# Mutating an antibody Fv against a Chroococcales lipoprotein

The starting design was an antibody Fv modelled against a lipoprotein from Chroococcales, possibly a single domain of it. All structures and binding effects here were predicted by computation, and none was measured.

Target sequence: MSEESQSQVKENQQLPASVLKAVQNDLSKQTNLPAEEFKLMNATHESWTDGCLGLAKPDEMCSQALIDGWRVVITREKQTWVYRTDTNGRVIRQEN

Starting design: VH: EVQLVESGGGLVQPGRSLRLSCAASGFTFSDHQMHWVRQVPGKGLEWVSGIRPGNGGAGYVKSVKGRFTISRDNAKNSLYLQMNSLRAEDTALYYCVKQLDPKRPDDQYQSWGQGTLVTVSS VL: DIQMTQSPSTLSASVGDRVTITCRASQSVGHNLAWYQQKPGKAPKFLIYKASNLDRGTPSRFSGSGDGTEFSLTISSLQPDDFATYYCLETMFVPFTFGQGTKVEIK

The two are predicted to dock like this:
């Protein structure tokens, strides 16, 4: 296996299960489809600019903290969703 | 020099309302996140509410959400806390707090007022 | 909401002692933790931001450390001016949460 292939596998395999579950459950509630139908496509480490993960709503206050976390791309059939999360999936936001 | 002067505290009965004010000077008020923090005399500190710079969004601790409203008037350099449906557990000294603007650092990371006392008792 | 637990609740010490106060978060807050000092009848005084950075005017005998869920405030040689109550604050998640405080008393 190439070093690039091993790096991509390690990155995807290092996504905490709690993050994947949080995103899948959110999509399940949103769509009324089973959570297991939503498959991880890609996950990358990110450092977000605030406690709202750079996705503050207009009427919302966010902490001024840098938040380590993930950008998670999920797919089901031909649809794709992108989420931003903190490290363990306690805070999640959908990009659109 | 940064100055924050709270007012509007007093003795009120449960279920009534008060409006706290904080007059700010010595900095560009509209550029700073502002907060209310309270302390029951002889007890610990509790963050109550905050508001983003400009006319931005607000946050609240769960115990006051839906009852308290933070607001600001940037033209008057003033921060407000409207406190409705007051309860005995809201009795505290209320502090106005300026948060450092990370884009415009001051000599102080935060500045606090002296507080205004709210007593909710029958 | 995050739970913040300080220990000890009260600490008796003498001038010149090395004092360490701990703060534990119920989940990771990264480096987003602040420390405050408060004397009776006074507003809190800001000491440390982002776990380890001394605010301007904080004496160099104060230091902060920690990352994630466990944090410490250390006073290397306690001075008479340091008898006070100390609070940690997590600054990562709204609503922000203070620890319950640690009172440092003269022995």
């Amino acid at each position: 296996m190439s070093e690039e292939s091993q790096s991509q596998v390690k990155e995807n395999q290092q996504l905490p299960a709690s993050v994947l579950k949080a995103v899948q459950n959110d999509l399940s509630k949103q769509t009324n489809l089973p959570a297991e139908e939503f498959k991880l496509m890609n996950a990358t480490h990110e450092s977000w600019t605030d406690g709202c993960l750079g996705l503050a709503k207009p009427d919302e206050m966010c902490s001024q903290a840098l938040i380590d976390g993930w950008r998670v791309v999920i797919t089901r059939e031909k649809q794709t969703w992108v989420y931003r999360t903190d490290t363990n999936g306690r805070v999640i936001r959908q990009e659109n | 020099e940064v100055q924050l002067v709270e007012s509007g505290g007093g003795l009120v009965q449960p279920g009534r309302s008060l409006r706290l004010s904080c007059a700010a000077s010595g900095f560009t008020f509209s550029d700073h996140q502002m907060h209310w923090v309270r302390q029951v005399p002889g007890k610990g500190l509790e963050w109550v509410s905050g508001i983003r710079p400009g006319n931005g969004g607000a946050g609240y601790v769960k115990s006051v959400k839906g009852r308290f409203t933070i607001s600001r008037d940037n033209a008057k350099n003033s921060l407000y806390l409207q406190m409705n449906s007051l309860r005995a557990e809201d009795t505290a000294l209320y502090y106005c707090v300026k948060q450092l603007d990370p884009k415009r650092p001051d000599d102080q990371y935060q500045s606090w007022g002296q507080g205004t006392l709210v007593t909710v008792s029958s | 909401d995050i739970q913040m637990t300080q220990s000890p609740s009260t600490l008796s010490a003498s001038v010149g002692d090395r004092v360490t106060i701990t703060c534990r978060a119920s989940q990771s807050v990264g480096h987003n933790l602040a420390w405050y000092q408060q004397k009776p009848g006074k507003a809190p005084k800001f000491l440390i931001y982002k776990a380890s950075n001394l605010d301007r005017g904080t004496p160099s005998r104060f230091s902060g450390s920690g990352d994630g869920t466990e944090f410490s405030l250390t006073i290397s040689s306690l001075q008479p001016d340091d008898f006070a109550t100390y609070y940690c604050l997590e600054t990562m998640f709204v609503p922000f949460t203070f620890g319950q405080g640690t009172k440092v008393e003269i022995k």

Numbering is sequential along each chain. Binder residues are marked VH or VL, and all others belong to the target.

The Fv sat on the target loop from Pro58 to Leu66. Met61 lay among VH Gln33, VH Trp47, VH Arg52, VL Val94 and VL Phe96, while VH Gln33 and VH Pro102 met Gln64. VH Arg52 and VL Asn32 hydrogen-bonded to the loop's backbone. Further along, VL Met92 rested on Ile67, VL Phe93 on Val91 and VL Gln27 on Arg90.

## Trial 1: VH H35F and VH A58L

VH His35 grazed Met61, and VH Ala58 lay loosely beside Asp59, Glu60 and Met61. The double mutant scored far below the starting design, which remained the current lead. It could not be placed confidently on the target, so crowding around Met61 was only a guess.

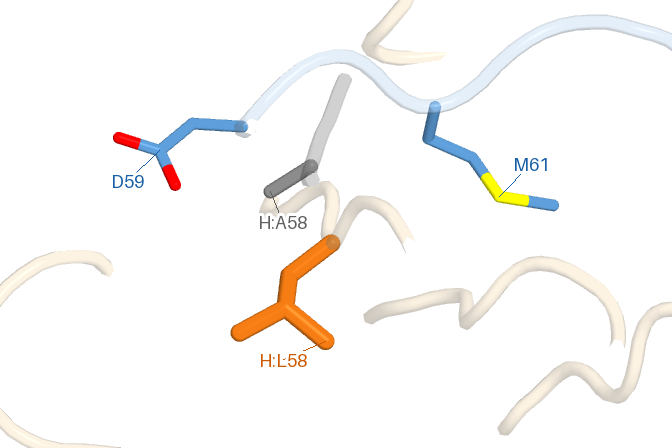
VH A58L near target Asp59 and Met61, with the old side chain gray, the new one orange and target residues blue. Only one of the repeated predictions is pictured each time, with dashes for its possible hydrogen bonds; only those that persist from model to model count as bonds in the text.

## Trial 2: VH Q99E and VH L100P

Both original CDR-H3 residues only brushed Gln64. The pair was predicted to improve binding and became the current lead. VH Glu99 pressed against Gln64 and hydrogen-bonded to it, VH Pro100 stayed peripheral, and VH Gln33 gained a hydrogen bond to the Cys62 backbone. A carboxylate probably suited the Gln64 amide, while proline may have stiffened CDR-H3.

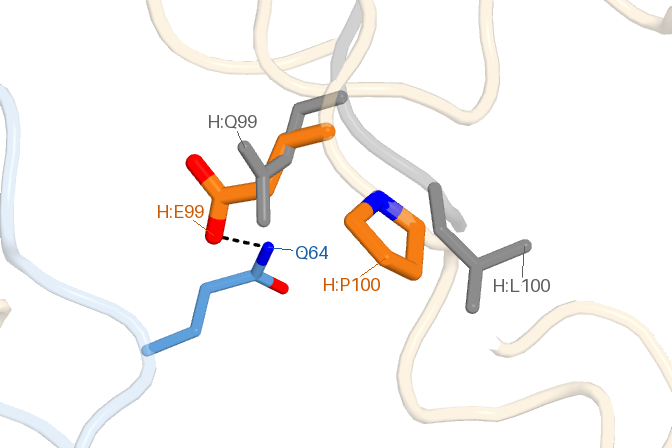
VH Q99E and VH L100P beside target Gln64.

## Trial 3: VH A58I and VL S28N

In the current lead, VH Ala58 was hydrogen-bonded to Asp59, backbone to backbone, and VL Ser28 scarcely reached Arg90. The variant ranked worse. VL Asn28 leaned on Arg90, but VH Ile58 lacked the backbone bond and VH Trp47 lost its packing with Met61. As with leucine earlier, extra bulk at VH 58 may have displaced the target loop.

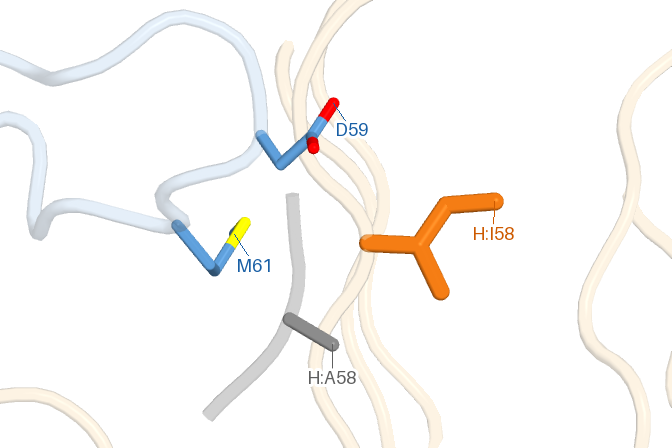
VH A58I with target Asp59 and Met61.

## Trial 4: VH R52Y and VL N32L

VH Arg52 touched Met61 and hydrogen-bonded to the backbone of Lys57 and Glu60. VL Asn32 touched Ala65 and bonded to the Leu66 backbone. Replacing them was computed to be unfavorable. VH Tyr52 lay against Met61 and Cys62, VL Leu32 lay against Ala65 and Ile67, and VH Glu99 lost its hold on Gln64. The new packing apparently did not repay the lost hydrogen bonds.

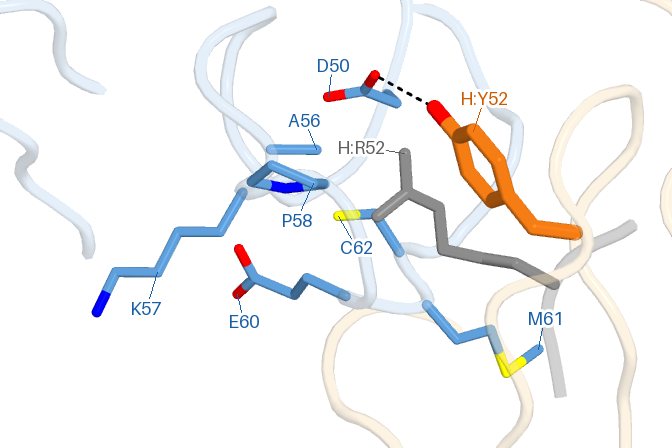
VH R52Y near target Lys57, Glu60, Met61 and Cys62.

## Trial 5: VH H32Y and VL M92A

VH His32 had no lasting target contact, whereas VL Met92 touched Ile67 and hydrogen-bonded to Ser63 through its own backbone. This variant scored far above the current lead and replaced it. VH Tyr32 likewise made no steady contact, and VL Ala92 kept the Ser63 bond. VL Phe93 now reached Ile67, and VH Ala58 gained a backbone bond with Met61. Trimming the methionine may have let the surfaces settle together, although neither mutation was tested alone.

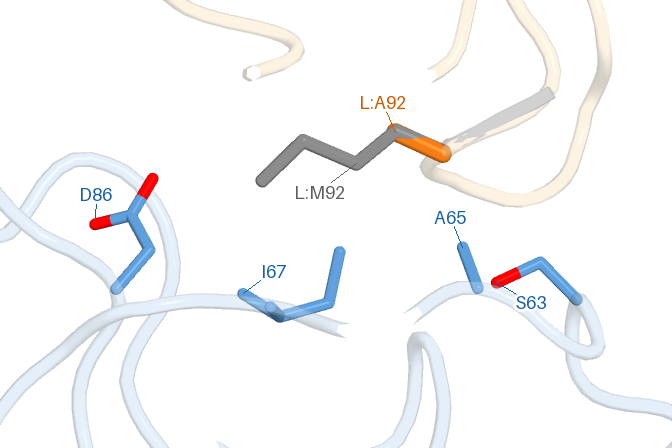
VL M92A among target Ser63, Ala65, Ile67 and Asp86.

## Trial 6: VH R52Y and VH E99M

VH Arg52 held the backbone of Lys57 and Glu60, while VH Glu99 hydrogen-bonded to Gln64. The mutant was a poorer predicted binder. VH Tyr52 contacted Met61 and Cys62 and bonded to the Cys62 backbone, but VH Met99 found no stable partner. Losing either original polar interaction could have been responsible.

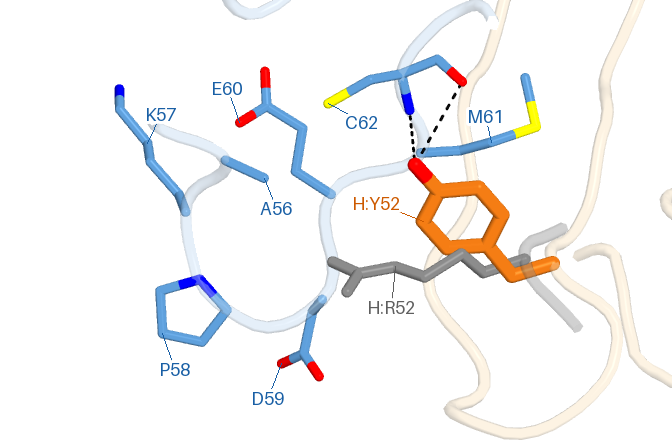
VH R52Y beside the target stretch from Ala56 to Cys62.

## Trial 7: VH G50A and VL Q27R

VH Gly50 just reached Met61, and VL Gln27 rested against Arg90. The pair ranked far worse. VH Ala50 pressed on Met61, while VH Trp47 lost its packing there and hydrogen bonds to the Lys57 and Cys62 backbones disappeared. VL Arg27 put a positive charge close to Arg90. Both crowding and charge repulsion were plausible causes.

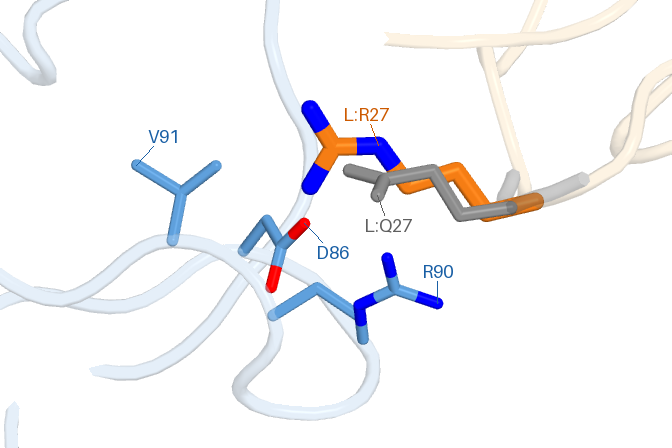
VL Q27R with target Asp86, Arg90 and Val91.

## Trial 8: VH Q33F and VL G30D

VH Gln33 lay against Met61 and Gln64 and hydrogen-bonded to the Cys62 backbone, while VL Gly30 had no regular contact. The combination was computed to be favorable and became the current lead. VH Phe33 kept the packing without the hydrogen bond. VL Asp30 bonded to the Asp68 backbone, though this brought like charges close. The broad aromatic face, the new bond or both may have outweighed those costs.

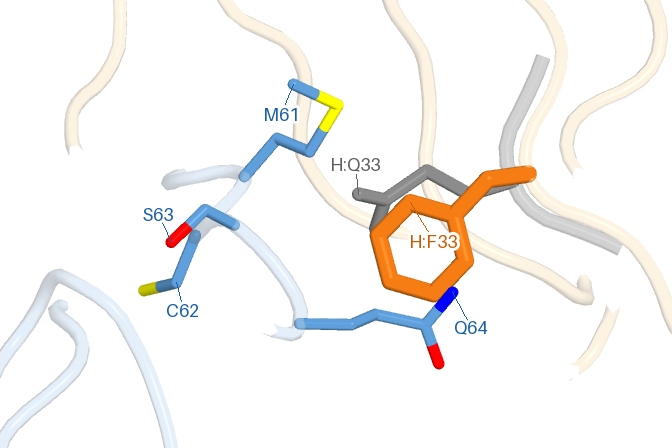
VH Q33F beside target Met61, Cys62, Ser63 and Gln64.

## Trial 9: VH G50D and VH E99Y

VH Gly50 sat at the edge of Met61, and VH Glu99 hydrogen-bonded to Gln64. These mutations were predicted to impair binding severely. No reliable pose emerged, so contacts could not explain the result. Aspartate may have fitted badly into the nonpolar surroundings of Met61, and tyrosine removed the carboxylate that had partnered Gln64.

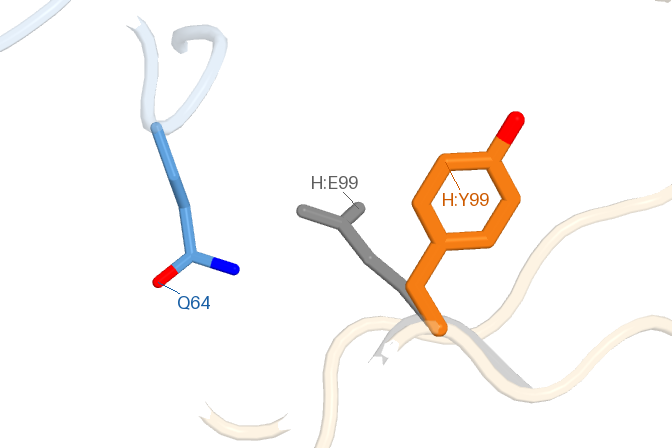
VH E99Y near target Gln64, with the variant laid onto the earlier design's pose.

## Trial 10: VL A92I and VL F96Y

Both original residues met Ser63, VL Ala92 through a backbone hydrogen bond and VL Phe96 through packing. The variant scored below the current lead. VL Ile92 kept its bond and reached Ile67, and VL Tyr96 added contact with Met61. However, VL Asp30 and VL Asn32 lost their bonds to the target backbone. Restoring bulk at VL 92 may have pushed the target away from CDR-L1.

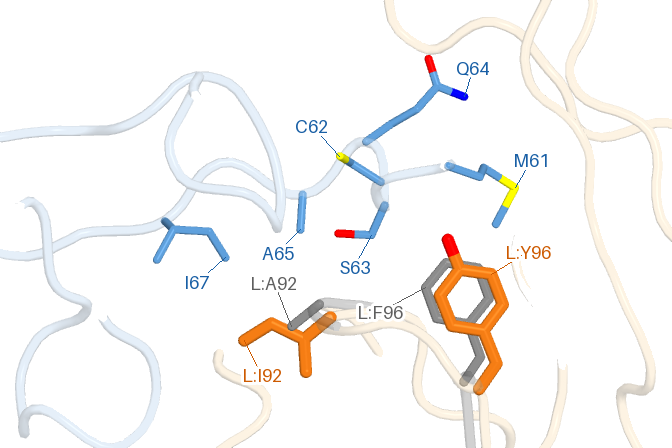
VL A92I and VL F96Y near target Met61, Ser63 and Ile67.

## Trial 11: VH R52Y and VL F93I

VH Arg52 now bonded to the backbone of Pro58 and Glu60, and VL Phe93 covered Gly51, Ile67 and Val91. The result was a poorer predicted binder. VH Tyr52 traded the arginine's bonds for contacts at Met61 and Cys62, and VL Ile93 fell short of Ile67. Tyrosine had now ranked worse alongside three different mutations, suggesting that arginine's hydrogen-bond donors better suited this loop's carbonyls.

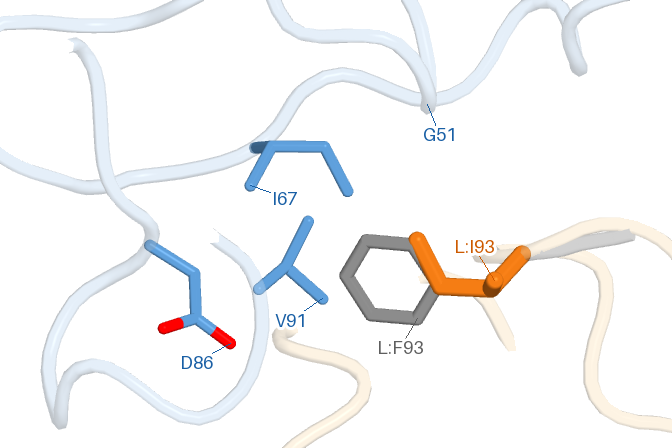
VL F93I among target Gly51, Ile67, Asp86 and Val91.

## Trial 12: VH F33W and VH G50W

VH Phe33 spanned Met61 and Gln64, while VH Gly50 only skimmed Met61. The double tryptophan variant scored far below the current lead. Its placement was uncertain, but overfilling the space around Met61 seemed likely, given the earlier variants with alanine and aspartate at VH 50.

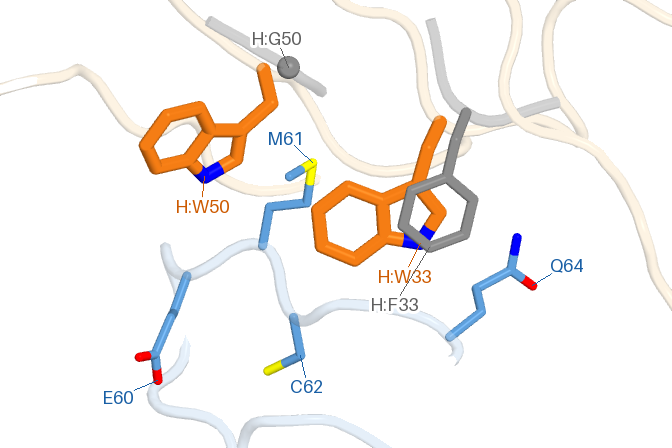
VH F33W and VH G50W near target Met61 and Gln64, with the variant laid onto the earlier design's pose.

## Trial 13: VH G57V and VH G59N

Both glycines lightly touched Met61, and VH Gly57 also brushed Asp59 and Glu60. Mutating them was predicted to impair binding. VH Val57 packed more closely against those residues, and VH Asn59 bonded to the Met61 backbone. Meanwhile, VH His35 and VH Trp47 lost their packing with Met61, and VH Ala58 lost its bond to Asp59. The added side chains probably shifted the loop out of its seat.

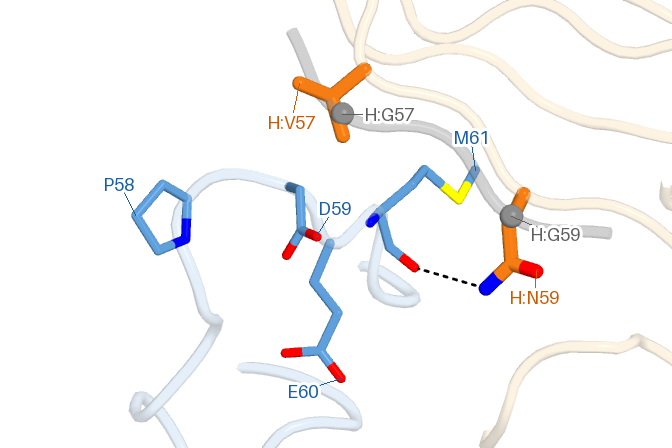
VH G57V and VH G59N beside target Pro58 through Met61.

## Trial 14: VH I51H and VL A92P

VH Ile51 had marginal contact with Met61, and the VL Ala92 backbone bonded to Ser63. The pair was computed to be strongly unfavorable and gave no trustworthy pose to inspect. Proline, which is rigid and lacks a backbone NH, may have disrupted the Ser63 bond, or histidine may have disturbed packing within VH.

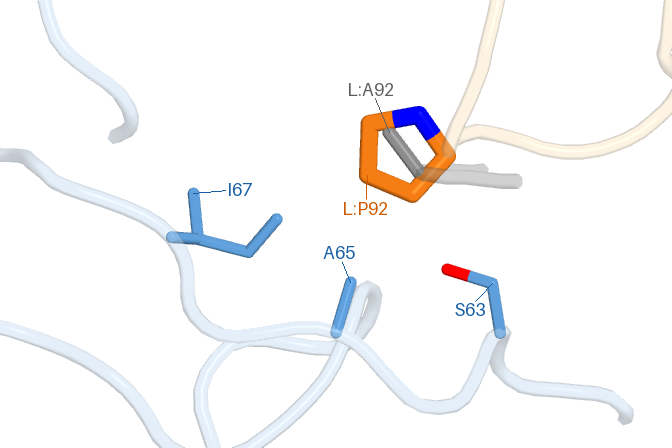
VL A92P with target Ser63, Ala65 and Ile67.

## Trial 15: VL V29I and VL F96Y

VL Val29 made no sustained target contact, and VL Phe96 rested on Ser63. The variant ranked about level with the current lead, which was kept. VL Ile29 stayed out of the interface, and VL Tyr96 still met Ser63. Tyrosine thus seemed tolerated, making VL A92I the likelier liability in trial 10.

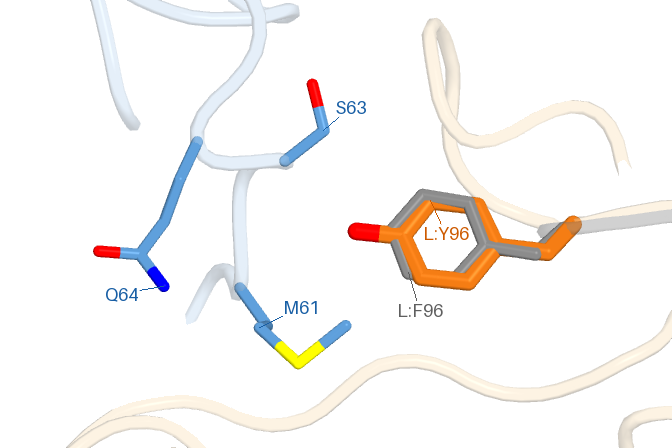
VL F96Y near target Met61, Ser63 and Gln64.

## The final design

The design from trial 8 was the best overall and ranked far better than the start, with a confidently predicted interface. It carried H32Y, Q33F, Q99E and L100P in VH, and G30D and M92A in VL.

Final sequence: VH: EVQLVESGGGLVQPGRSLRLSCAASGFTFSDYFMHWVRQVPGKGLEWVSGIRPGNGGAGYVKSVKGRFTISRDNAKNSLYLQMNSLRAEDTALYYCVKEPDPKRPDDQYQSWGQGTLVTVSS VL: DIQMTQSPSTLSASVGDRVTITCRASQSVDHNLAWYQQKPGKAPKFLIYKASNLDRGTPSRFSGSGDGTEFSLTISSLQPDDFATYYCLETAFVPFTFGQGTKVEIK

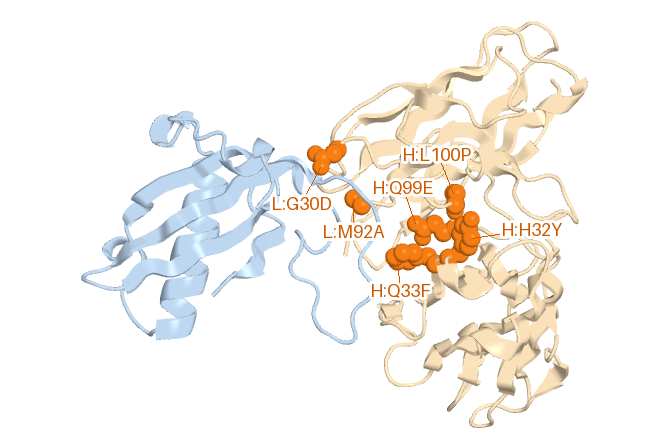
The final complex, with the target pale blue, the binder pale orange and side chains that differ from the start as orange spheres.

## What this target wants from a binder

Because mutations came in pairs, preferences at single positions remained inferences. The predictions favored cradling Met61 among VH Phe33, VH His35, VH Trp47 and VL Val94, with room left by glycines at VH 50, 57 and 59. They also favored phenylalanine at VL 93 over the Ile67 and Val91 patch, and accepted phenylalanine or tyrosine at VL 96.

For polar contacts, they favored VH Glu99 at Gln64, with VH Arg52, VL Asn32 and possibly VL Asp30 hydrogen-bonding to the target backbone. Alanine suited VH 58 and VL 92, where the binder's own backbone made the bonds.

The predictions argued against added bulk at these glycine and alanine sites, proline at VL 92, tyrosine at VH 52, loss of the acid at VH 99 and positive charge beside Arg90. Extra packing tended not to pay when it displaced existing hydrogen bonds or unseated Met61.